How does a binder grip a surface that is oily in one place and charged right beside it? The target here, a MazF family transcriptional regulator from Nitrospirota, offers leucines and aromatic rings flanked by lysines and arginines. A nanobody must cover the nonpolar groups without cutting the charged ones off from water or a suitable partner. All structures and binding effects below are computed estimates that would need confirming by experiment.

Target sequence: MTSYDRGDVVLATLPFSGLTGIKQRPAVVVSAPHPSVDLLLLPPTSKLEHLQLGEFALADWKAAGLLFPSAIKRGLFTLDSARINRRFGRLTTADQEGLNRALRLWLGL

Starting nanobody: QVQLQESGGGLVQPGGSLRLSCAASGTTFRDNTLGWYRQAPGKERELVASINDDDRTRYAESVEGRFTISRDNVKNTLYLQMNSLKPEDTAMYYCRDFVTDSWGQGTQVTVSS

A model of the two together, with the target as the first chain:
């Protein structure tokens, strides 16, 4: 039985922009632990240019298990946990705090 | 079953060049994030170079400007061109397909004067 915690970095099947295709991409779990239901995910991007309000580059993408410098950009997905391939990392505490600040800003909390 | 097979390692003098290859079966390298890693004796395995799904590349600082990662999607093969080799580059080199979490068995590179 696999459960996913907020801050986990997972490989998930997500829509690929521009091609309407489906690709396996990294994503950060942003939802609180829950016995069942869909997860809320934020896919990081290696495209670090032009960060907008609240978007930020991860301070330690390597510790998170990523292979590229990566940023959190605005773009929440809801996904059935069955579409998670695997967990491969976890954001550091500092980067989880950055994520929390971004979510508060974007959600008006 | 995914299988990754490295080749192209060997003995080379400092300043020399080698080209490593990693052939894949059971996975398609197209659009996958791939990497080359190395492990010297007594050290942890380290990421040397990576190429993502849109062909962006990244290199460890120690190899920047000397190594080039590339892939050939027709041959389903990943490459690492290694120029200006130094004794510090001596290691076992591994290819990895990040999507399938698959590793090759490695190919040895030895740079000695």
């Amino acid at each position: 039985m696999t459960s996913y915690d907020r801050g986990d970095v997972v490989l998930a099947t997500l829509p690929f922009s521009g091609l309407t295709g489906i690709k396996q991409r990294p994503a950060v779990v942003v939802s609180a632990p829950h016995p069942s239901v869909d997860l809320l995910l934020l896919p990081p991007t290696s495209k670090l240019e032009h960060l907008q309000l609240g978007e930020f580059a991860l301070a330690d993408w390597k510790a998170a298990g990523l292979l590229f410098p990566s940023a959190i950009k605005r773009g929440l997905f809801t996904l059935d946990s069955a579409r998670i391939n695997r967990r491969f990392g976890r954001l550091t505490t500092a980067d989880q705090e950055g994520l929390n600040r971004a979510l508060r800003l974007w959600l008006g909390l | 079953q995914v299988q990754l097979q490295e080749s192209g390692g060997g003995l080379v003098q400092p300043g020399g060049s080698l080209r490593l290859s990693c052939a894949a079966s059971g996975t398609t390298f197209r659009d996958n994030t791939l990497g080359w890693y190395r492990q010297a004796p007594g050290k942890e395995r380290e990421l040397v170079a990576s190429i993502n799904d849109d062909d962006r590349t990244r290199y460890a600082e120690s190899v920047e400007g000397r190594f080039t990662i590339s892939r050939d999607n027709v041959k389903n093969t990943l490459y690492l061109q290694m120029n200006s080799l130094k004794p510090e580059d001596t290691a076992m080199y591994y290819c990895r397909d990040f999507v399938t979490d698959s590793w090759g068995q490695g190919t040895q590179v030895t740079v000695s004067s």

Residues are numbered sequentially along each chain, not by an antibody scheme. Each mutant changes one nanobody residue and is compared with the parent sequence, the best design so far.

## Mutant 1: T57->R

Problem: What does a long, positive side chain do in CDR2 with T57->R?

Solution: Computed binding stays about level. Both residues merely graze target F68, so arginine seems to add little. The nanobody's D31 stops packing against target K23, and its N52 loses a hydrogen bond to target S46, at no clear net cost. T57 stays.

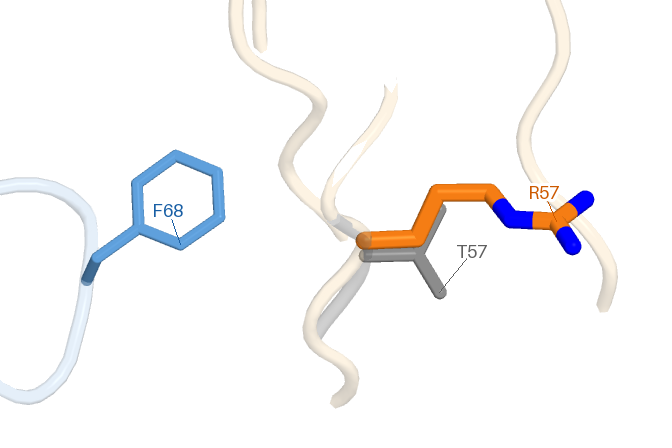
T57->R beside target F68, with the old side chain in gray, the new one in orange and target residues in blue. Only one of the repeated predictions is pictured each time, with dashes for its possible hydrogen bonds; a bond that most other predictions lack is treated as absent in the text.

## Mutant 2: R56->W

Problem: How does a large aromatic ring fare in CDR2 with R56->W?

Solution: The mutant scores alongside the parent sequence. Arginine brushes target S46, K47 and F68, whereas tryptophan rests against K47. The bond from nanobody N52 to target S46 disappears again, so gain and loss may cancel. R56 stays.

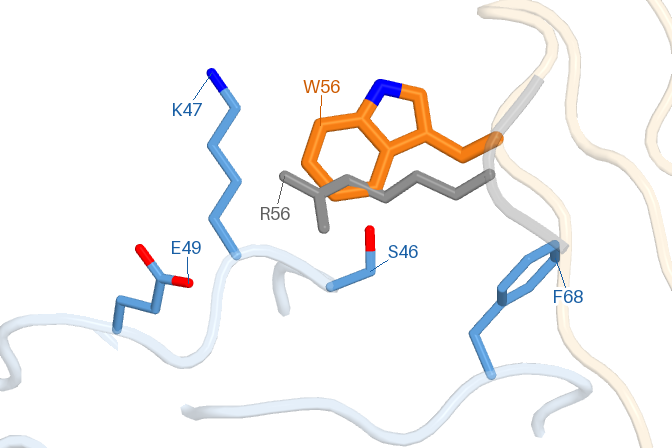
R56->W with target S46, K47, E49 and F68.

## Mutant 3: F98->D

Problem: What happens when F98->D trades a CDR3 ring for a negative charge?

Solution: The change is predicted to diminish binding. Phenylalanine lies against target L67 and F88 while its backbone hydrogen-bonds to target R86. The mutant has no reliable pose, but a short, charged side chain is probably a poor cover for that oily patch. F98 is kept.

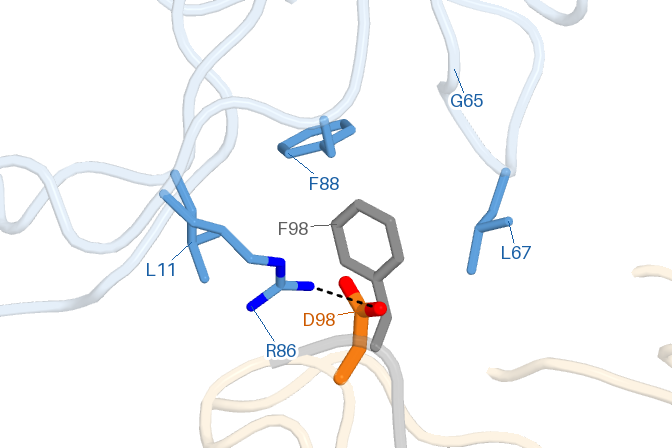
F98->D with target L11, L67, R86 and F88.

## Mutant 4: N52->T

Problem: Can one small polar residue stand in for another in CDR2 with N52->T?

Solution: Computed binding goes down sharply. Asparagine hydrogen-bonds to target S46 and leans on target F68; with threonine, the complex cannot be placed confidently. Earlier mutants shed that bond harmlessly, so the shape of the side chain is a likelier explanation. N52 remains.

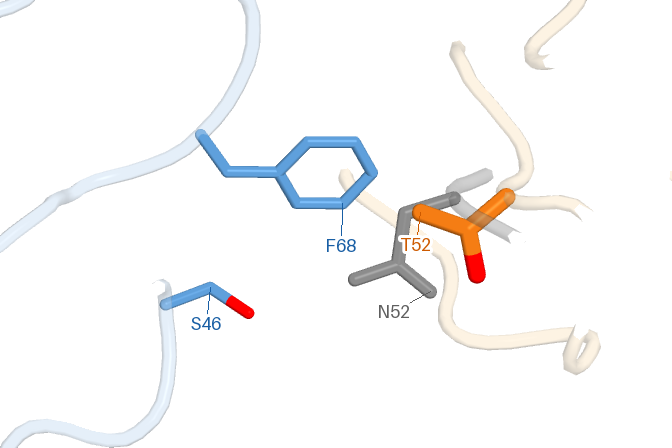
N52->T with target S46 and F68.

## Mutant 5: D53->T

Problem: What follows when D53->T puts a neutral, branched residue in CDR2?

Solution: The calculation strongly disfavors it. Aspartate forms a salt bridge with target K23, and the mutant yields no dependable pose. Threonine differs in both charge and shape, and this comparison cannot separate the two. D53 stays.

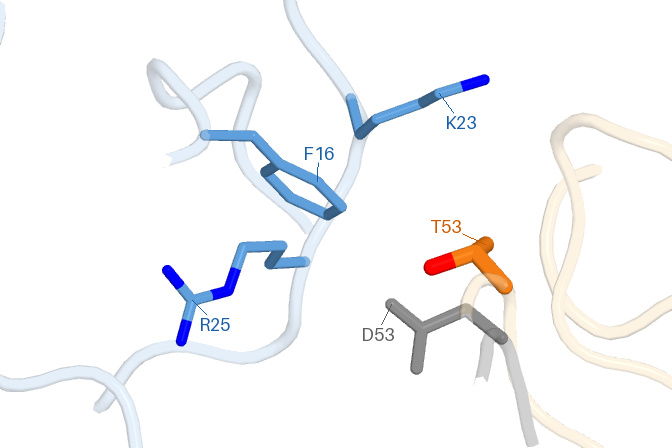
D53->T with target F16, K23 and R25.

## Mutant 6: R58->K

Problem: Are two positive residues interchangeable in CDR2 with R58->K?

Solution: Lysine is predicted to bind more weakly. Both side chains lie against target W61, F68 and P69, so the contacts alone do not explain the drop. Arginine's flat guanidinium group may suit those rings better than lysine's small tip. The parent sequence keeps R58.

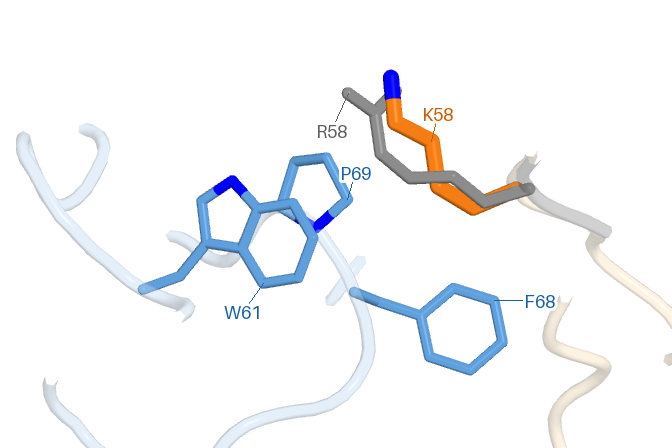
R58->K with target W61, F68 and P69.

## Mutant 7: L34->V

Problem: Does shortening a nonpolar CDR1 residue with L34->V matter?

Solution: Predicted binding hardly moves. Neither residue keeps steady contact with the target. Elsewhere, nanobody R56 settles against target S46, while nanobody L47 stops packing on target L67 and nanobody S50 loses its hydrogen bond to the L67 backbone. L34 is retained.

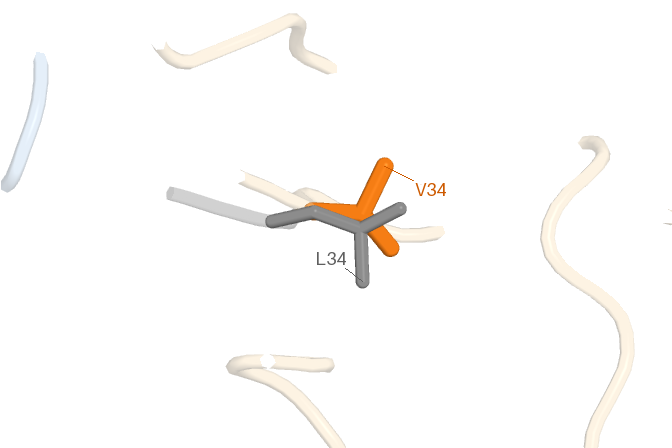
L34->V, with no target residue near enough to draw.

## Mutant 8: D53->K

Problem: What does reversing a CDR2 charge with D53->K do?

Solution: This mutant scores far below the parent sequence. The salt bridge to target K23 is no longer possible, and no convincing pose emerges. Lysine would bring a positive charge toward target K23 and R25, making repulsion a plausible cause. D53 stays.

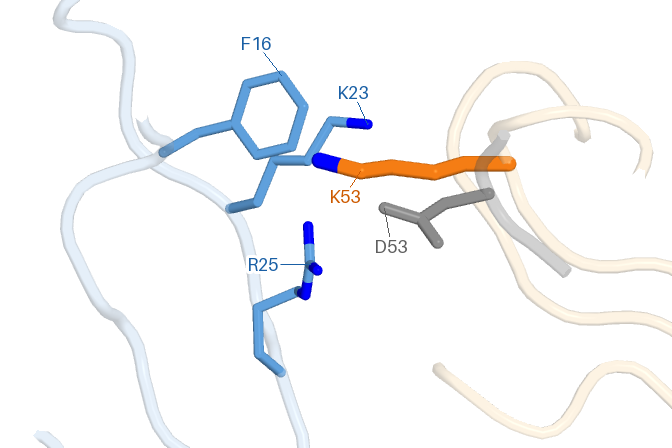
D53->K laid onto the parent's pose, with target F16, K23 and R25.

## Mutant 9: S50->D

Problem: How does S50->D, which adds an acid at the start of CDR2, affect binding?

Solution: It is predicted to diminish binding greatly. Serine sits against target F68 and hydrogen-bonds to the backbone of target L67. The mutant's pose is unresolved, but a larger, charged group would probably be costly to bury here. S50 is kept.

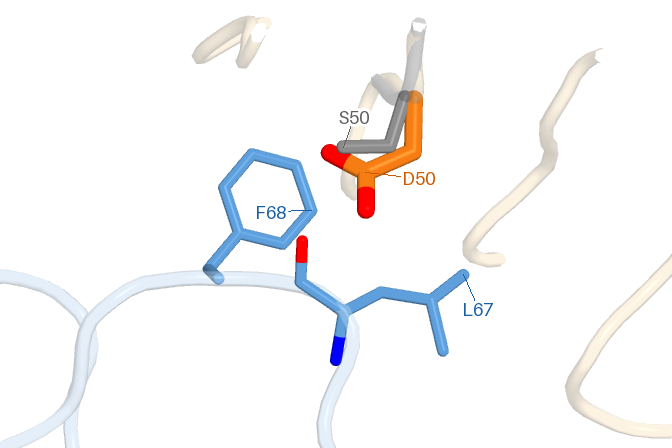
S50->D laid onto the parent's pose, with target L67 and F68.

## Mutant 10: N52->R

Problem: What does extra length and a positive charge bring to CDR2 with N52->R?

Solution: Computed binding falls steeply. Asparagine's contacts with target S46 and F68 give way to an uncertain pose. Arginine may be too long, or repelled by target R25 and K47. Since threonine also fares badly, the position seems to need a particular fit. N52 remains.

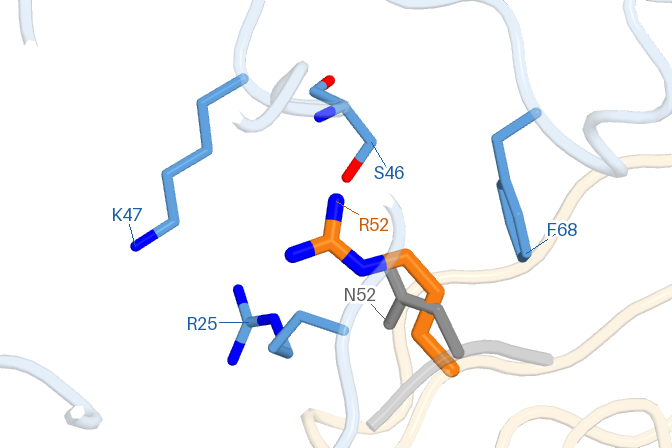
N52->R laid onto the parent's pose, with target R25, S46, K47 and F68.

## Mutant 11: T33->I

Problem: What happens when T33->I makes a branched CDR1 residue fully nonpolar?

Solution: The change is predicted to boost binding. Threonine rests against target L67, while isoleucine packs against target P26. Replacing a hydroxyl with hydrocarbon probably suits these nonpolar neighbors. The mutant becomes the parent sequence.

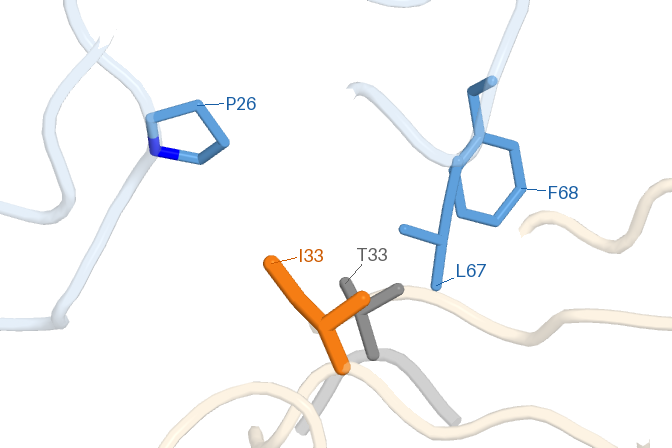
T33->I with target P26, L67 and F68.

## Mutant 12: F98->Y

Problem: How much does one added hydroxyl matter in CDR3 with F98->Y?

Solution: Tyrosine is predicted to bind far more weakly. Phenylalanine covers target L67 and F88, with its backbone bonded to target R86, whereas the mutant finds no trustworthy pose. Together with the aspartate result, this suggests a snug, nonpolar pocket that accepts polar groups poorly. F98 stays.

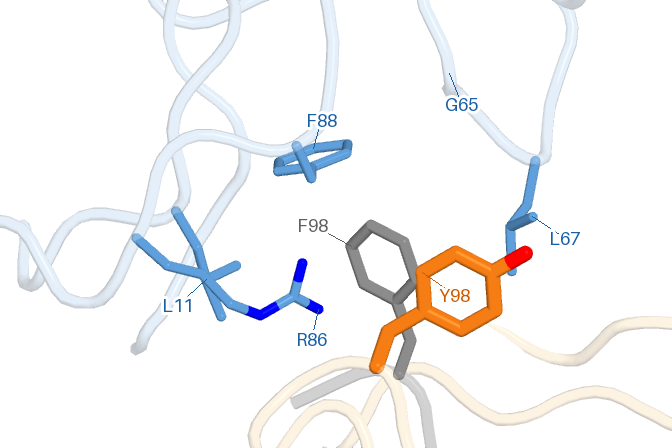
F98->Y with target L11, G65, L67, R86 and F88.

## Mutant 13: I33->A

Problem: What does trimming a CDR1 side chain to a methyl group with I33->A do?

Solution: Computed binding goes down. Isoleucine reaches target P26, but alanine only skims target L67. Nanobody S50, D53 and V99 also lose packing against target L67, K23 and L11, respectively. Some bulk here appears to help seat the wider interface, and I33 is kept.

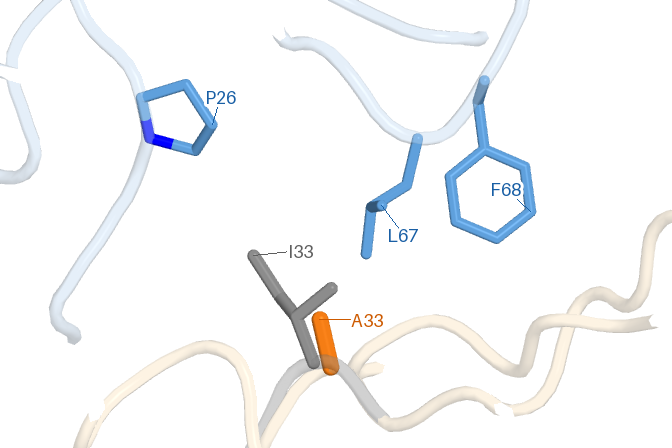
I33->A with target P26, L67 and F68.

## Mutant 14: R58->Y

Problem: How does exchanging a CDR2 charge for an aromatic ring with R58->Y fare?

Solution: The calculation strongly favors it. Tyrosine meets the same target residues as arginine, W61, F68 and P69, and nanobody framework residue L47 now packs against W61 too. The order of tyrosine over arginine over lysine suggests that these rings prefer a broad, flat partner, ideally uncharged. The new parent sequence carries I33 and Y58.

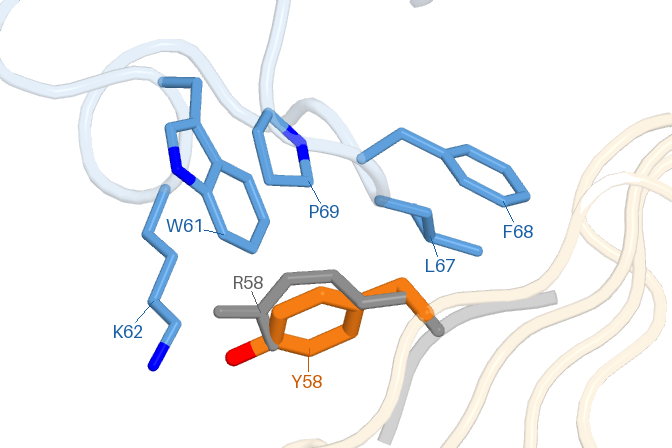
R58->Y with target W61, K62, L67, F68 and P69.

## Mutant 15: I33->V

Problem: Does removing a single carbon in CDR1 with I33->V register?

Solution: The two score about the same. In this parent sequence, isoleucine only lightly touches target Q24, P26, L67 and F68, while valine packs against the last two. Branched, nonpolar bulk seems to matter more than any one contact. I33 stays.

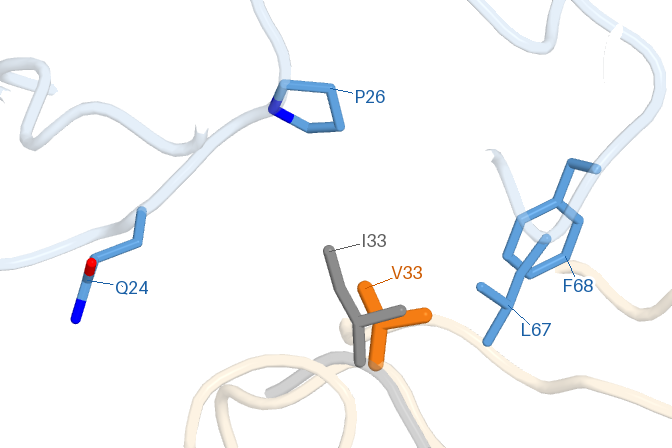
I33->V with target Q24, P26, L67 and F68.

## Mutant 16: D53->N

Problem: What happens when D53->N turns a CDR2 acid into its amide?

Solution: Computed binding is essentially unchanged. Aspartate now forms salt bridges with target K23 and R25. Asparagine gives these up but still packs against K23 and makes a backbone hydrogen bond with it. Negative charge thus looks dispensable in this background, and threonine's earlier drop may reflect its shape. D53 is retained.

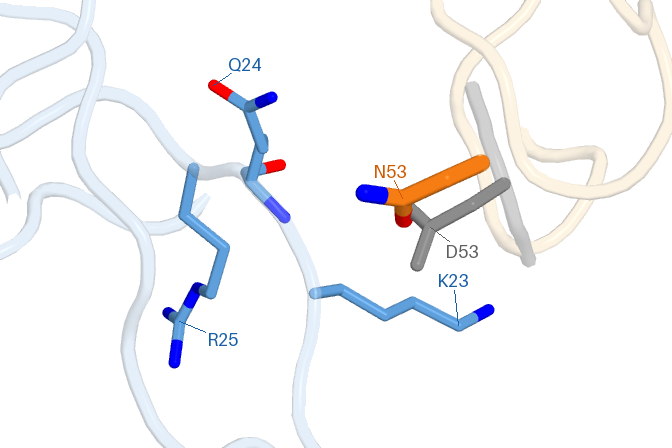
D53->N with target K23, Q24 and R25.

## Mutant 17: L34->A

Problem: What is the effect of cutting a CDR1 leucine back with L34->A?

Solution: The calculation shows no real preference. Both residues make only glancing contact with target L67. As with valine, the side chain appears to contribute little to the interface. L34 stays.

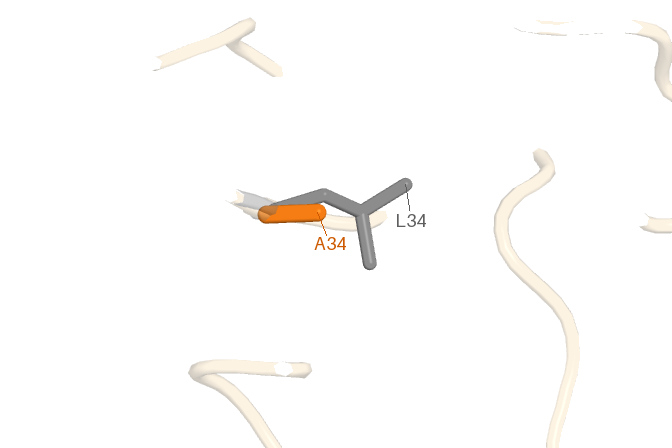
L34->A, with no target residue within drawing range.

## What the target wants

The best design is mutant 14, which carries T33->I and R58->Y. It is predicted to bind much more tightly than the starting nanobody, with moderate confidence in the modelled interface.

Final nanobody: QVQLQESGGGLVQPGGSLRLSCAASGTTFRDNILGWYRQAPGKERELVASINDDDRTYYAESVEGRFTISRDNVKNTLYLQMNSLKPEDTAMYYCRDFVTDSWGQGTQVTVSS

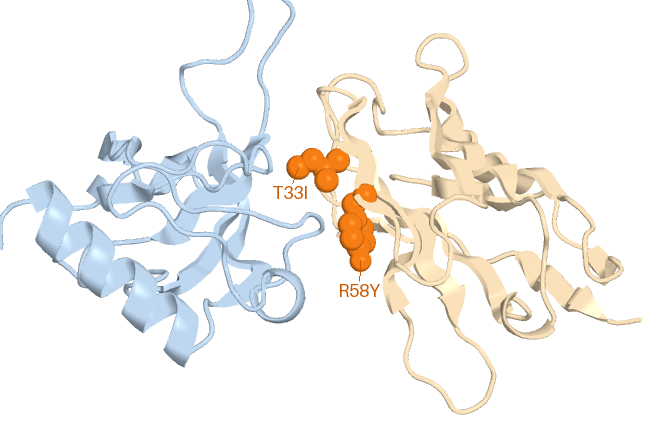
The final complex, with the target in pale blue, the nanobody in pale orange and the changed side chains as orange spheres.

The predictions favor well-fitted cover for the target's nonpolar surface. That means tyrosine at nanobody position 58 against target W61, F68 and P69, and phenylalanine at 98 against target L11, L67 and F88. Position 33 does best with a branched hydrocarbon, isoleucine or valine.

Among the polar residues, the calculation favors keeping nanobody S50 and N52 beside target F68, with aspartate or asparagine at 53 facing target K23. The model also has a salt bridge from nanobody D31 to target K23, and backbone hydrogen bonds from nanobody F98 and V99 to target R86, though their worth is not tested separately. Nanobody positions 34, 56 and 57 tolerate the changes tried.

The predictions argue against polar groups at 98, an acid at 50, threonine or arginine at 52, threonine or lysine at 53, lysine at 58 and alanine at 33. Even a change as small as one hydroxyl can be heavily disfavored, so a side chain needs to match this surface in shape as well as chemistry.